Designing a minibinder against a Photobacterium DUF3850 protein

The target is a DUF3850 domain-containing protein from Photobacterium.

Target sequence: MDTLLTQLERRFIYLRYTGACNVMTDNKKETDVWHVVKTKYEFFNAVISGDKRFEIRKDDRDYRVGDFLSQNELSCDGLITGRSVVHQIIYKLEATAETNSYGLLSGFCILGLSDEITRNFK

Starting binder sequence: GREKKEEIVAKLDPNATSEENKDTLLELMNSSSKISDRQKKAIERAIKEGMDAVSILEMILFYMQ

The predicted pose of the binder on its target:
Amino acid sequence: MDTLLTQLERRFIYLRYTGACNVMTDNKKETDVWHVVKTKYEFFNAVISGDKRFEIRKDDRDYRVGDFLSQNELSCDGLITGRSVVHQIIYKLEATAETNSYGLLSGFCILGLSDEITRNFK
Amino acid sequence: GREKKEEIVAKLDPNATSEENKDTLLELMNSSSKISDRQKKAIERAIKEGMDAVSILEMILFYMQ
Repeated sequence: MDTLLTQLERRFIYLRYTGACNVMTDNKKETDVWHVVKTKYEFFNAVISGDKRFEIRKDDRDYRVGDFLSQNELSCDGLITGRSVVHQIIYKLEATAETNSYGLLSGFCILGLSDEITRNFK
Repeated sequence: GREKKEEIVAKLDPNATSEENKDTLLELMNSSSKISDRQKKAIERAIKEGMDAVSILEMILFYMQ
């Protein structure tokens, strides 16, 4: 039986081989954040199918292009299910006077996401 | 190295909250010089917001890569 550390590090080995190696360069590692967020199961299902490649979130976590977003599924009862999926943030639409006119409320942002990098389905 | 990480991670209770595991998570974070201030703030915020301990552990391990 593999230790918890070994199980988790195996996922990073996979991430490295799927082309995410470029984001692990020394310079990019110092600025990249792995954001851990909760995602309701309805939206989570759309994410894992590949249909949903964006997130609308409060802009309170210093999201930046190049960062990673780990979306952790919530059940209908609001409990962490243990399923997660990771994408890279490849675009950020910030709230400005212009995007307010498109309906993006102040204090929010829209994050454009890469293809799925890795998943953890216990 | 790896042995030190295993010692720290072995203290983590995966069935407990991140607040209950806080000392272990912070010990792991502080065991590395590779984790930036921006990344440390993200770890501390995730603990404060009640994200599960295993997800925060993944976060820290990613930074240590």

All structures and changes in binding described here are computational predictions, not measurements.

The first candidate carries F62L, in the binder's fourth helix, and predicted binding is essentially unchanged. F62 lies against a hydrophobic patch formed by target F12, L15, W34 and F68, whereas leucine reaches only W34. A smaller nonpolar side chain seems adequate but offers no advantage, so the starting design remains the current lead.

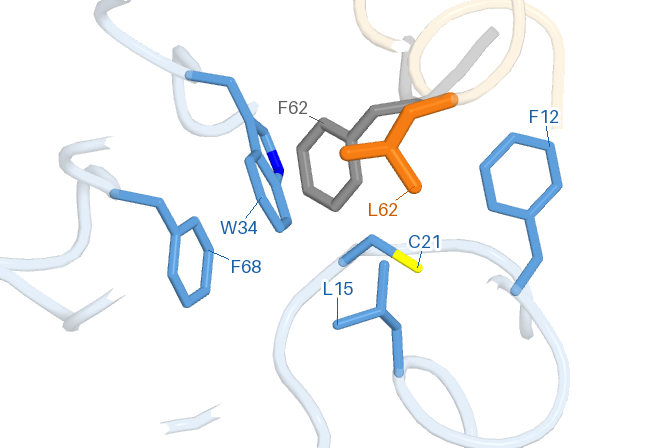
Binder F62L, with the old side chain in gray, the new one in orange, and target residues including F12, L15, W34 and F68 in blue. Only one of the repeated predictions is pictured each time, with dashes for its possible hydrogen bonds; the text follows the consensus of the predictions, so the two can differ.

T24I, in the second helix, also leaves predicted affinity about where it was. Neither the polar threonine nor the nonpolar isoleucine makes lasting contact with the target, which probably explains the indifference. The substitution is not kept.

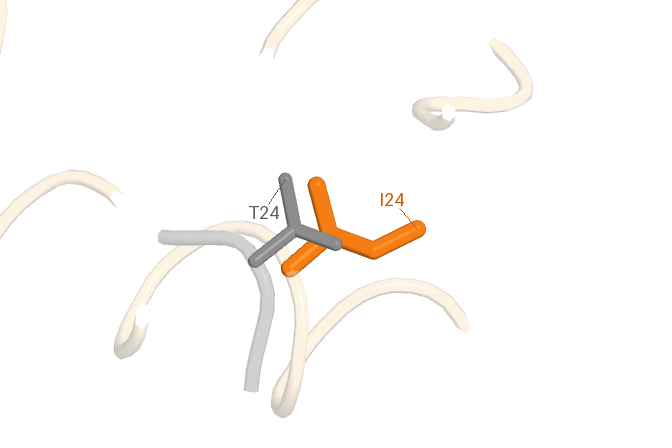
Binder T24I, with no target residue near enough to draw.

With E58Q/F62G, both in the fourth helix, predicted binding is reduced. In the current lead, E58 touches target L8 and forms a salt bridge with target R11, while F62 covers the hydrophobic patch. Glutamine removes the charge, and glycine removes the ring and tends to loosen helices. The model cannot place this candidate reliably, and the pair alone does not show which substitution is responsible.

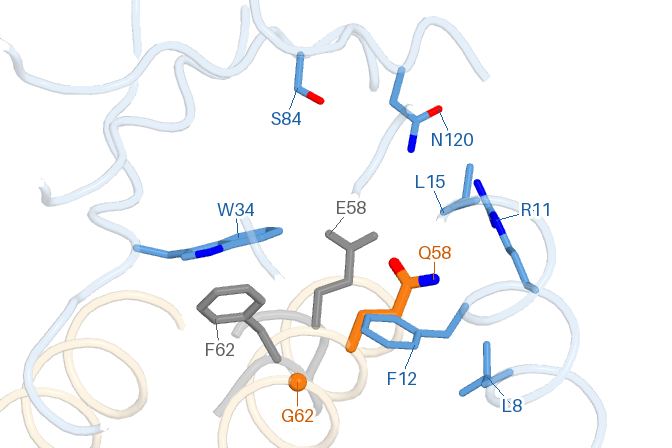
Binder E58Q/F62G, near target L8, R11, F12, L15 and W34.

M51H, in the loop before the fourth helix, improves predicted binding. Methionine rests against target V36, V37, K38 and N72. Histidine keeps the packing on V36, V37 and K38 and adds hydrogen bonds to N72 and the backbone of V36. Its ring can both pack and hydrogen-bond, which plausibly suits a strand surface with polar groups available. This candidate becomes the current lead.

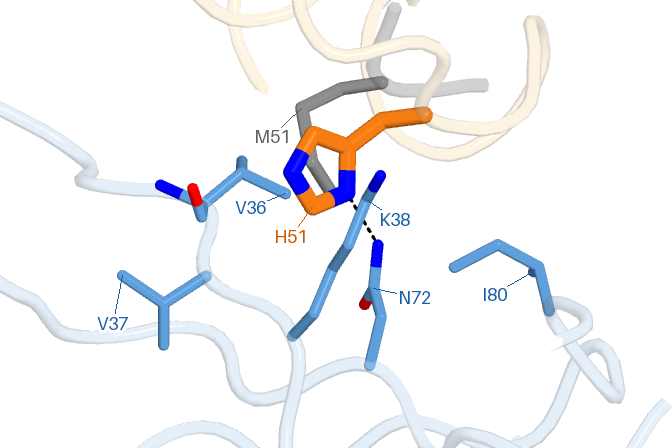
Binder M51H, beside target V36, V37, K38 and N72.

Predicted affinity holds steady with E58L. Leucine gives up the salt bridge to target R11 but still touches target L8 and now reaches F12, while binder H51 gains packing on target N72. Added nonpolar contact may offset the lost charge pair. The current lead keeps E58.

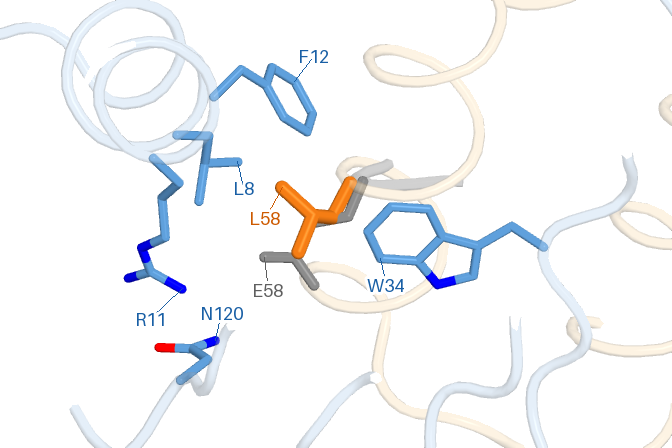
Binder E58L, with target L8, R11 and F12 nearby.

H51L/M64Q makes a poorer predicted binder. Leucine cannot form the side-chain hydrogen bonds that H51 offers to target V36 and N72, while binder M64, at the end of the fourth helix, has no stable contact to lose. That points toward position 51, although the substitutions are not separated and the candidate has no dependable bound structure to inspect.

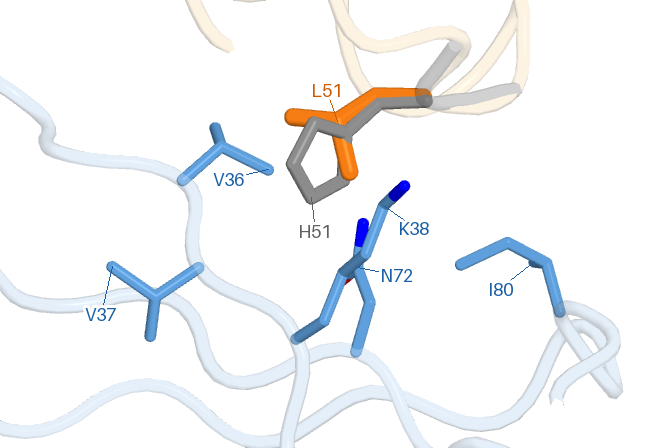
Binder H51L, laid onto the earlier design's pose, beside target V36, V37, K38 and N72.

F62A on its own decreases predicted affinity. The ring that covered the patch around target F12 and W34 shrinks to a methyl group, and the binder's placement becomes uncertain. Alanine favors helices, so lost hydrophobic bulk is a likelier cause than a weakened helix. The same reading fits the earlier leucine and glycine candidates.

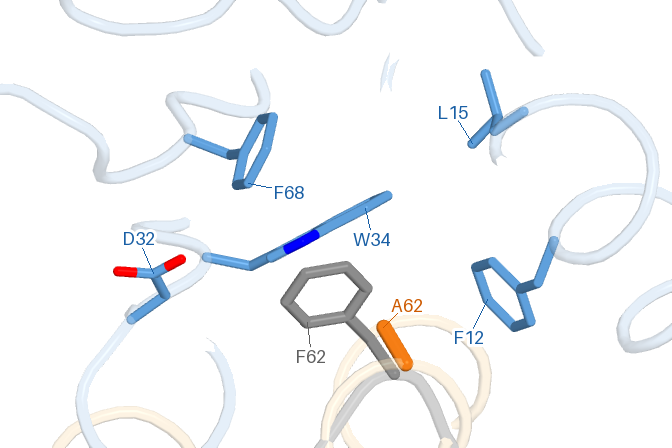
Binder F62A, facing target F12, L15, W34 and F68.

F62L returns, now in a binder carrying H51, and again predicted binding is about the same. Leucine touches target F12 and W34 but not L15 or F68. Other contacts adjust: binder D52 gains a salt bridge to target K122, for example, and binder Y63 loses its packing on target V33. Leucine apparently supplies enough bulk where alanine does not. F62 stays.

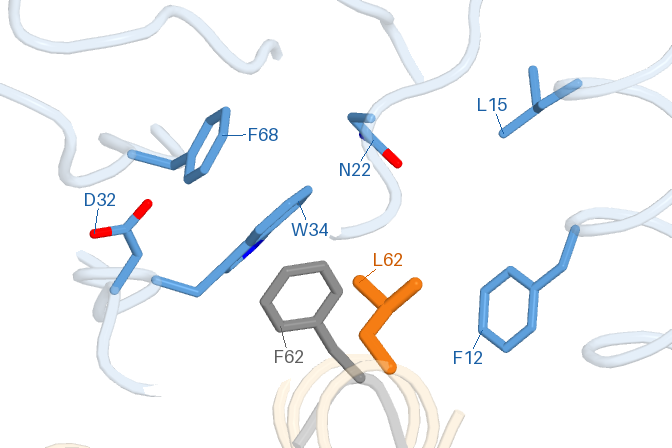
Binder F62L, among target F12, L15, N22, D32, W34 and F68.

With M59A/M64S, both in the fourth helix, predicted affinity increases greatly. M59 lies against target W34 and V36, whereas alanine touches only W34. Position 64 has no steady partner before or after. Binder D52 gains a salt bridge to target K122 and binder V54 packs against that same lysine, while the salt bridge from binder K5 to target E9 disappears. A small residue at 59 may let the helix settle better against the target's strands, though the gain belongs to the pair. Both substitutions pass into the current lead.

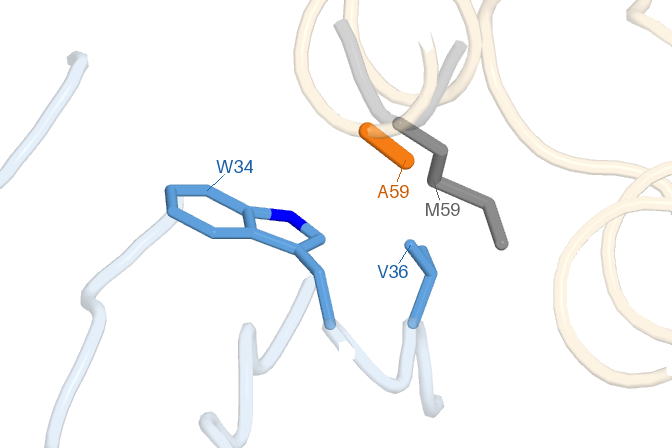
Binder M59A, next to target W34 and V36.

K48E, in the third helix, makes no appreciable difference to predicted binding. The charge is reversed, but neither side chain engages the target consistently, so there is probably little to disturb. K48 is retained.

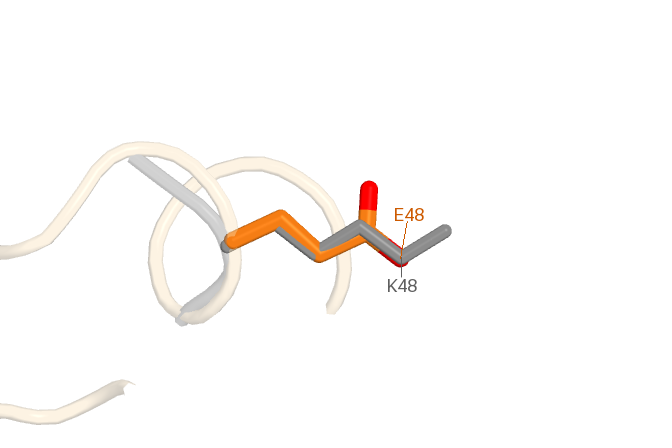
Binder K48E, with no target residue within drawing distance.

The H51A/A59Q candidate is far less likely to bind, by the model. Alanine at 51 still touches target V36 but loses V37, K38 and the hydrogen bond to N72. Glutamine at 59 lies against target W34 and V36 and hydrogen-bonds to the W34 backbone, and binder V54 loses contact with target L8. Either the stripped loop contacts or the renewed bulk at 59 could account for the drop.

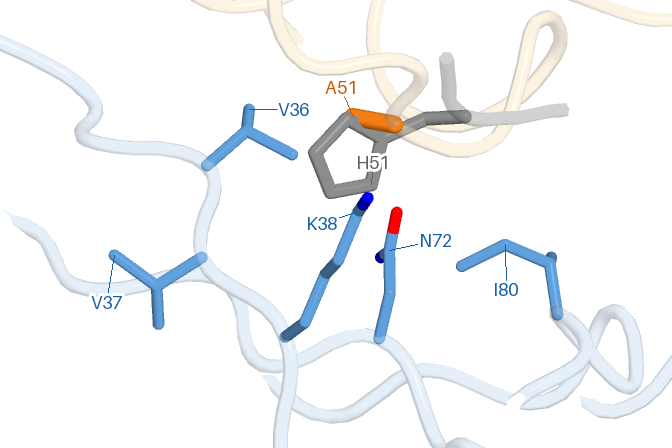
Binder H51A, near target V36, V37, K38 and N72.

R38G/S55W sharply reduces predicted binding. In the current lead, R38 on the third helix forms salt bridges with target D62 and D67, hydrogen-bonds to the backbone of target T31 and D62, and rests on V33 and R64. Binder S55, on the fourth helix, hydrogen-bonds to target N72. Glycine cannot maintain the arginine's network, and tryptophan may not fit where serine sits. No trustworthy arrangement emerges for this candidate, and the two effects cannot be separated.

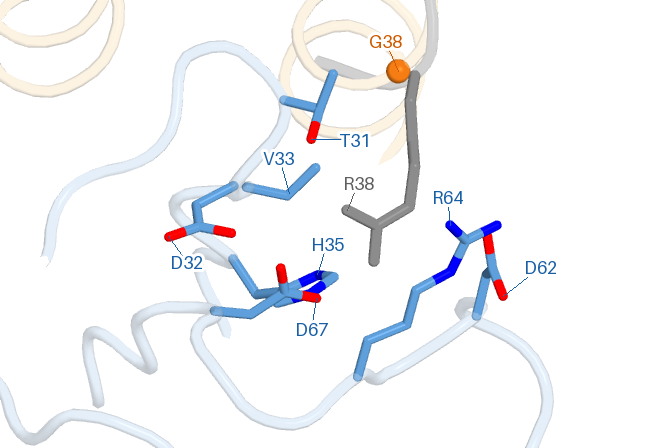
Binder R38G, laid onto the earlier design's pose, near target T31, V33, D62, R64 and D67.

Predicted affinity decreases with E6Q, in the first helix. Glutamate hydrogen-bonds to target T3 and touches both T3 and L5, while glutamine keeps only L5. Binder V54 also loses target L8. The two side chains are similar in size, so the charged carboxylate may simply be the better hydrogen-bond acceptor at the start of this target helix.

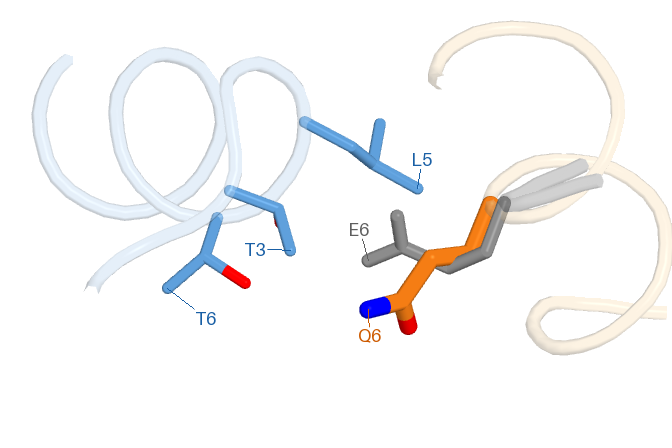
Binder E6Q, beside target T3, L5 and T6.

A59Q alone gives a much poorer predicted binder. Glutamine leaves target W34 and hydrogen-bonds to target S70 and N72. The binder shifts, and its R2 loses its contacts with target L5, T6 and E9. This supports the idea that position 59 needs a small side chain, and shows that new local hydrogen bonds can come with losses far across an interface.

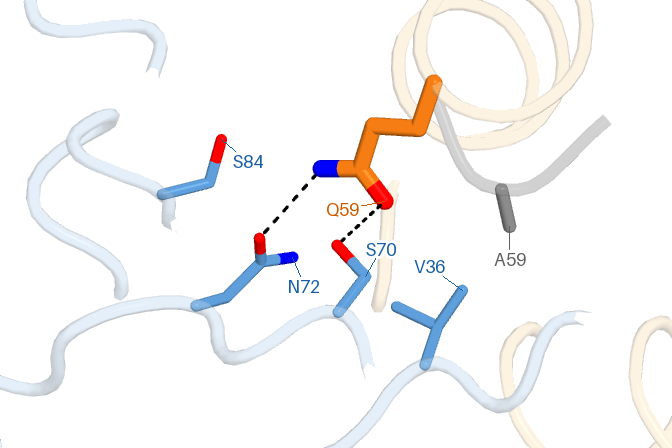
Binder A59Q, with the old binder laid onto the new pose, near target V36, S70, N72 and S84.

Y63M, in the fourth helix, yields a better predicted binder. Tyrosine lies against target K28, D32, V33 and W34 and hydrogen-bonds to the backbone of D32 and V33. Methionine keeps the packing on K28, D32 and W34 without those bonds, and binder Q39 gains packing on target W34. A flexible nonpolar chain may fit more easily beside the tryptophan, but the contacts do not clearly explain the gain. This candidate becomes the current lead.

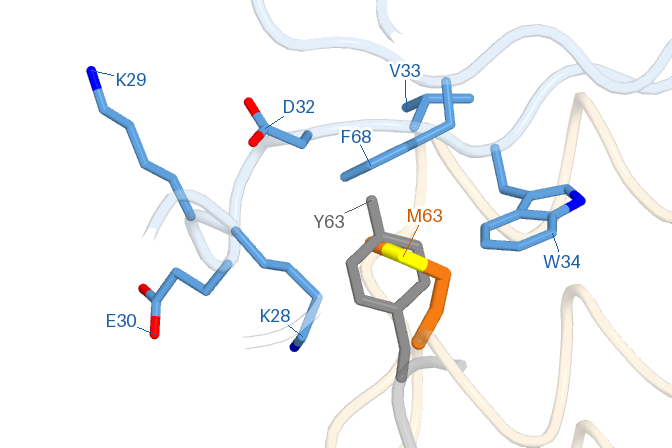
Binder Y63M, alongside target K28, D32, V33 and W34.

R45E/S64M leaves predicted binding roughly unchanged. On the third helix, R45 forms a salt bridge and a backbone hydrogen bond with target D60 but sits near the like charge of target R61. Glutamate keeps only the packing on R61, so lost attraction and relieved repulsion may cancel. Binder Q39 also moves from target W34 toward E30 and T31. Methionine at 64 again finds no steady partner, hinting that this position mattered little in the earlier pairs. Neither substitution is kept.

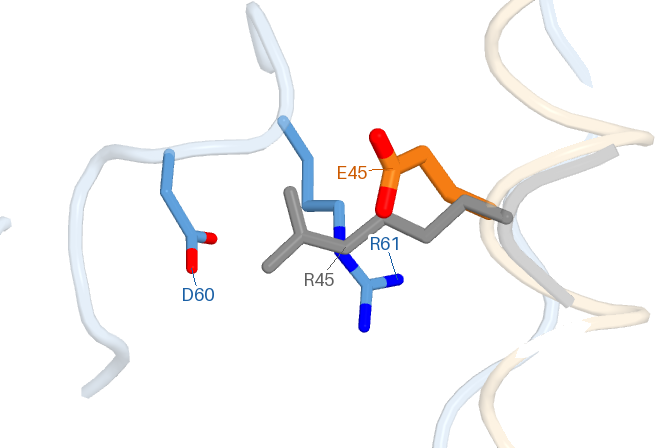
Binder R45E, next to target D60 and R61.

With E49K, also in the third helix, the design is less likely to bind, by the model. The backbone hydrogen bond with target K38 survives, but the salt bridge to target R61 gives way to neighboring positive charges. Binder R45 also loses its hydrogen bond to target D60, and binder Q39 leaves target W34. Turning attraction into repulsion is the simplest explanation.

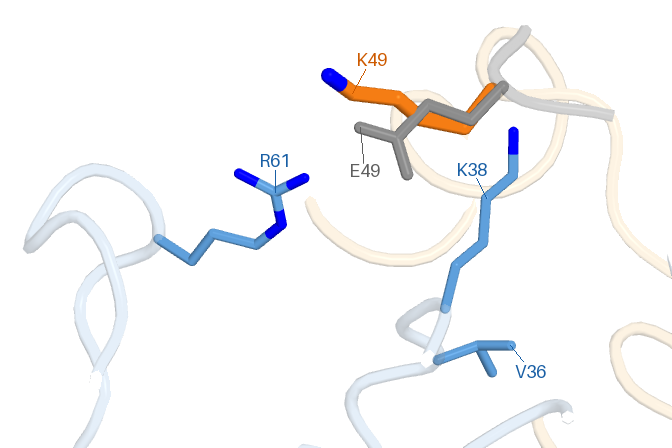
Binder E49K, near target V36, K38 and R61.

E58W reduces predicted binding. Tryptophan spreads across target L8, R11, F12, L15 and W34 but gives up the salt bridge to R11 and a hydrogen bond to target N120. Binder H51 loses its hydrogen bond to the target V36 backbone, and binder Q39 loses target W34. Since leucine was tolerated here in an earlier lead, excess bulk seems a likelier cause than lost charge alone.

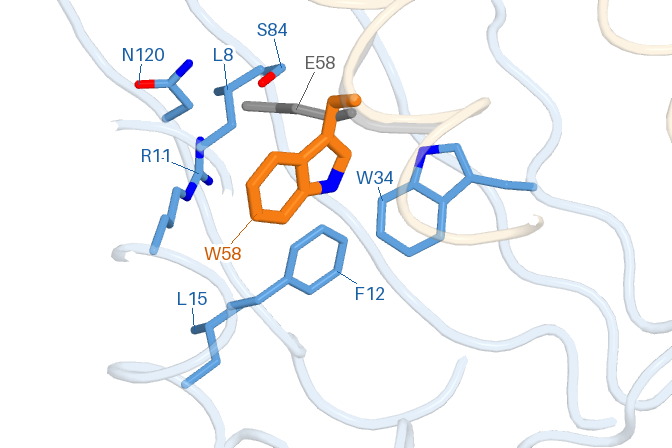
Binder E58W, among target L8, R11, F12, L15, W34 and N120.

The best design overall carries M51H/M59A/Y63M/M64S. It is a far better predicted binder than the starting design, and its interface is modelled with confidence.

Final binder sequence: GREKKEEIVAKLDPNATSEENKDTLLELMNSSSKISDRQKKAIERAIKEGHDAVSILEAILFMSQ

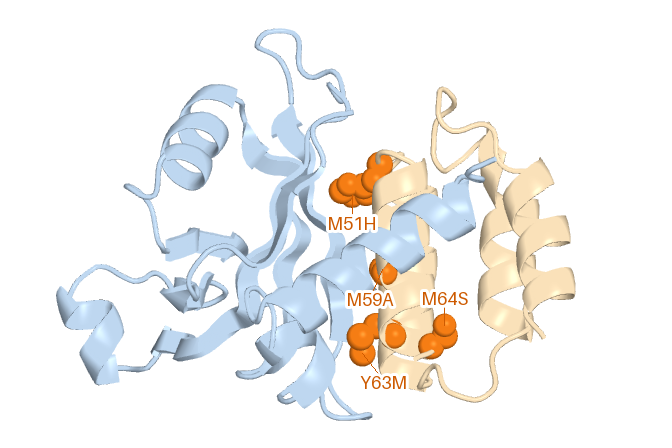
The whole final complex, with the target in pale blue, the binder in pale orange, and side chains that differ from the start as orange spheres.

For this target, the predictions favor a nonpolar binder face against target L4, L5, L8, F12, W34 and F68. Binder V9, L57 and L61 cover the leucines, although they were never varied. Binder position 62 needs a sizeable hydrophobic side chain, either phenylalanine or leucine. Beside target W34, methionine is preferred to tyrosine at binder position 63, and small alanine fares best at 59. Position 58 accepts glutamate or leucine.

Around that face, the predictions favor well-matched polar groups: binder H51 for target N72 and the V36 backbone, binder E6 for target T3, and binder E49 for target R61. Binder R38, facing target D62 and D67, and binder S55, facing target N72, look worth preserving, though they were only changed together. Binder positions 24, 48 and 64 appear to matter little. The substitutions to avoid are those that put a tiny residue at 62, glutamine at 6 or 59, tryptophan at 58 or a positive charge at 49, and probably those that remove hydrogen bonding at 51.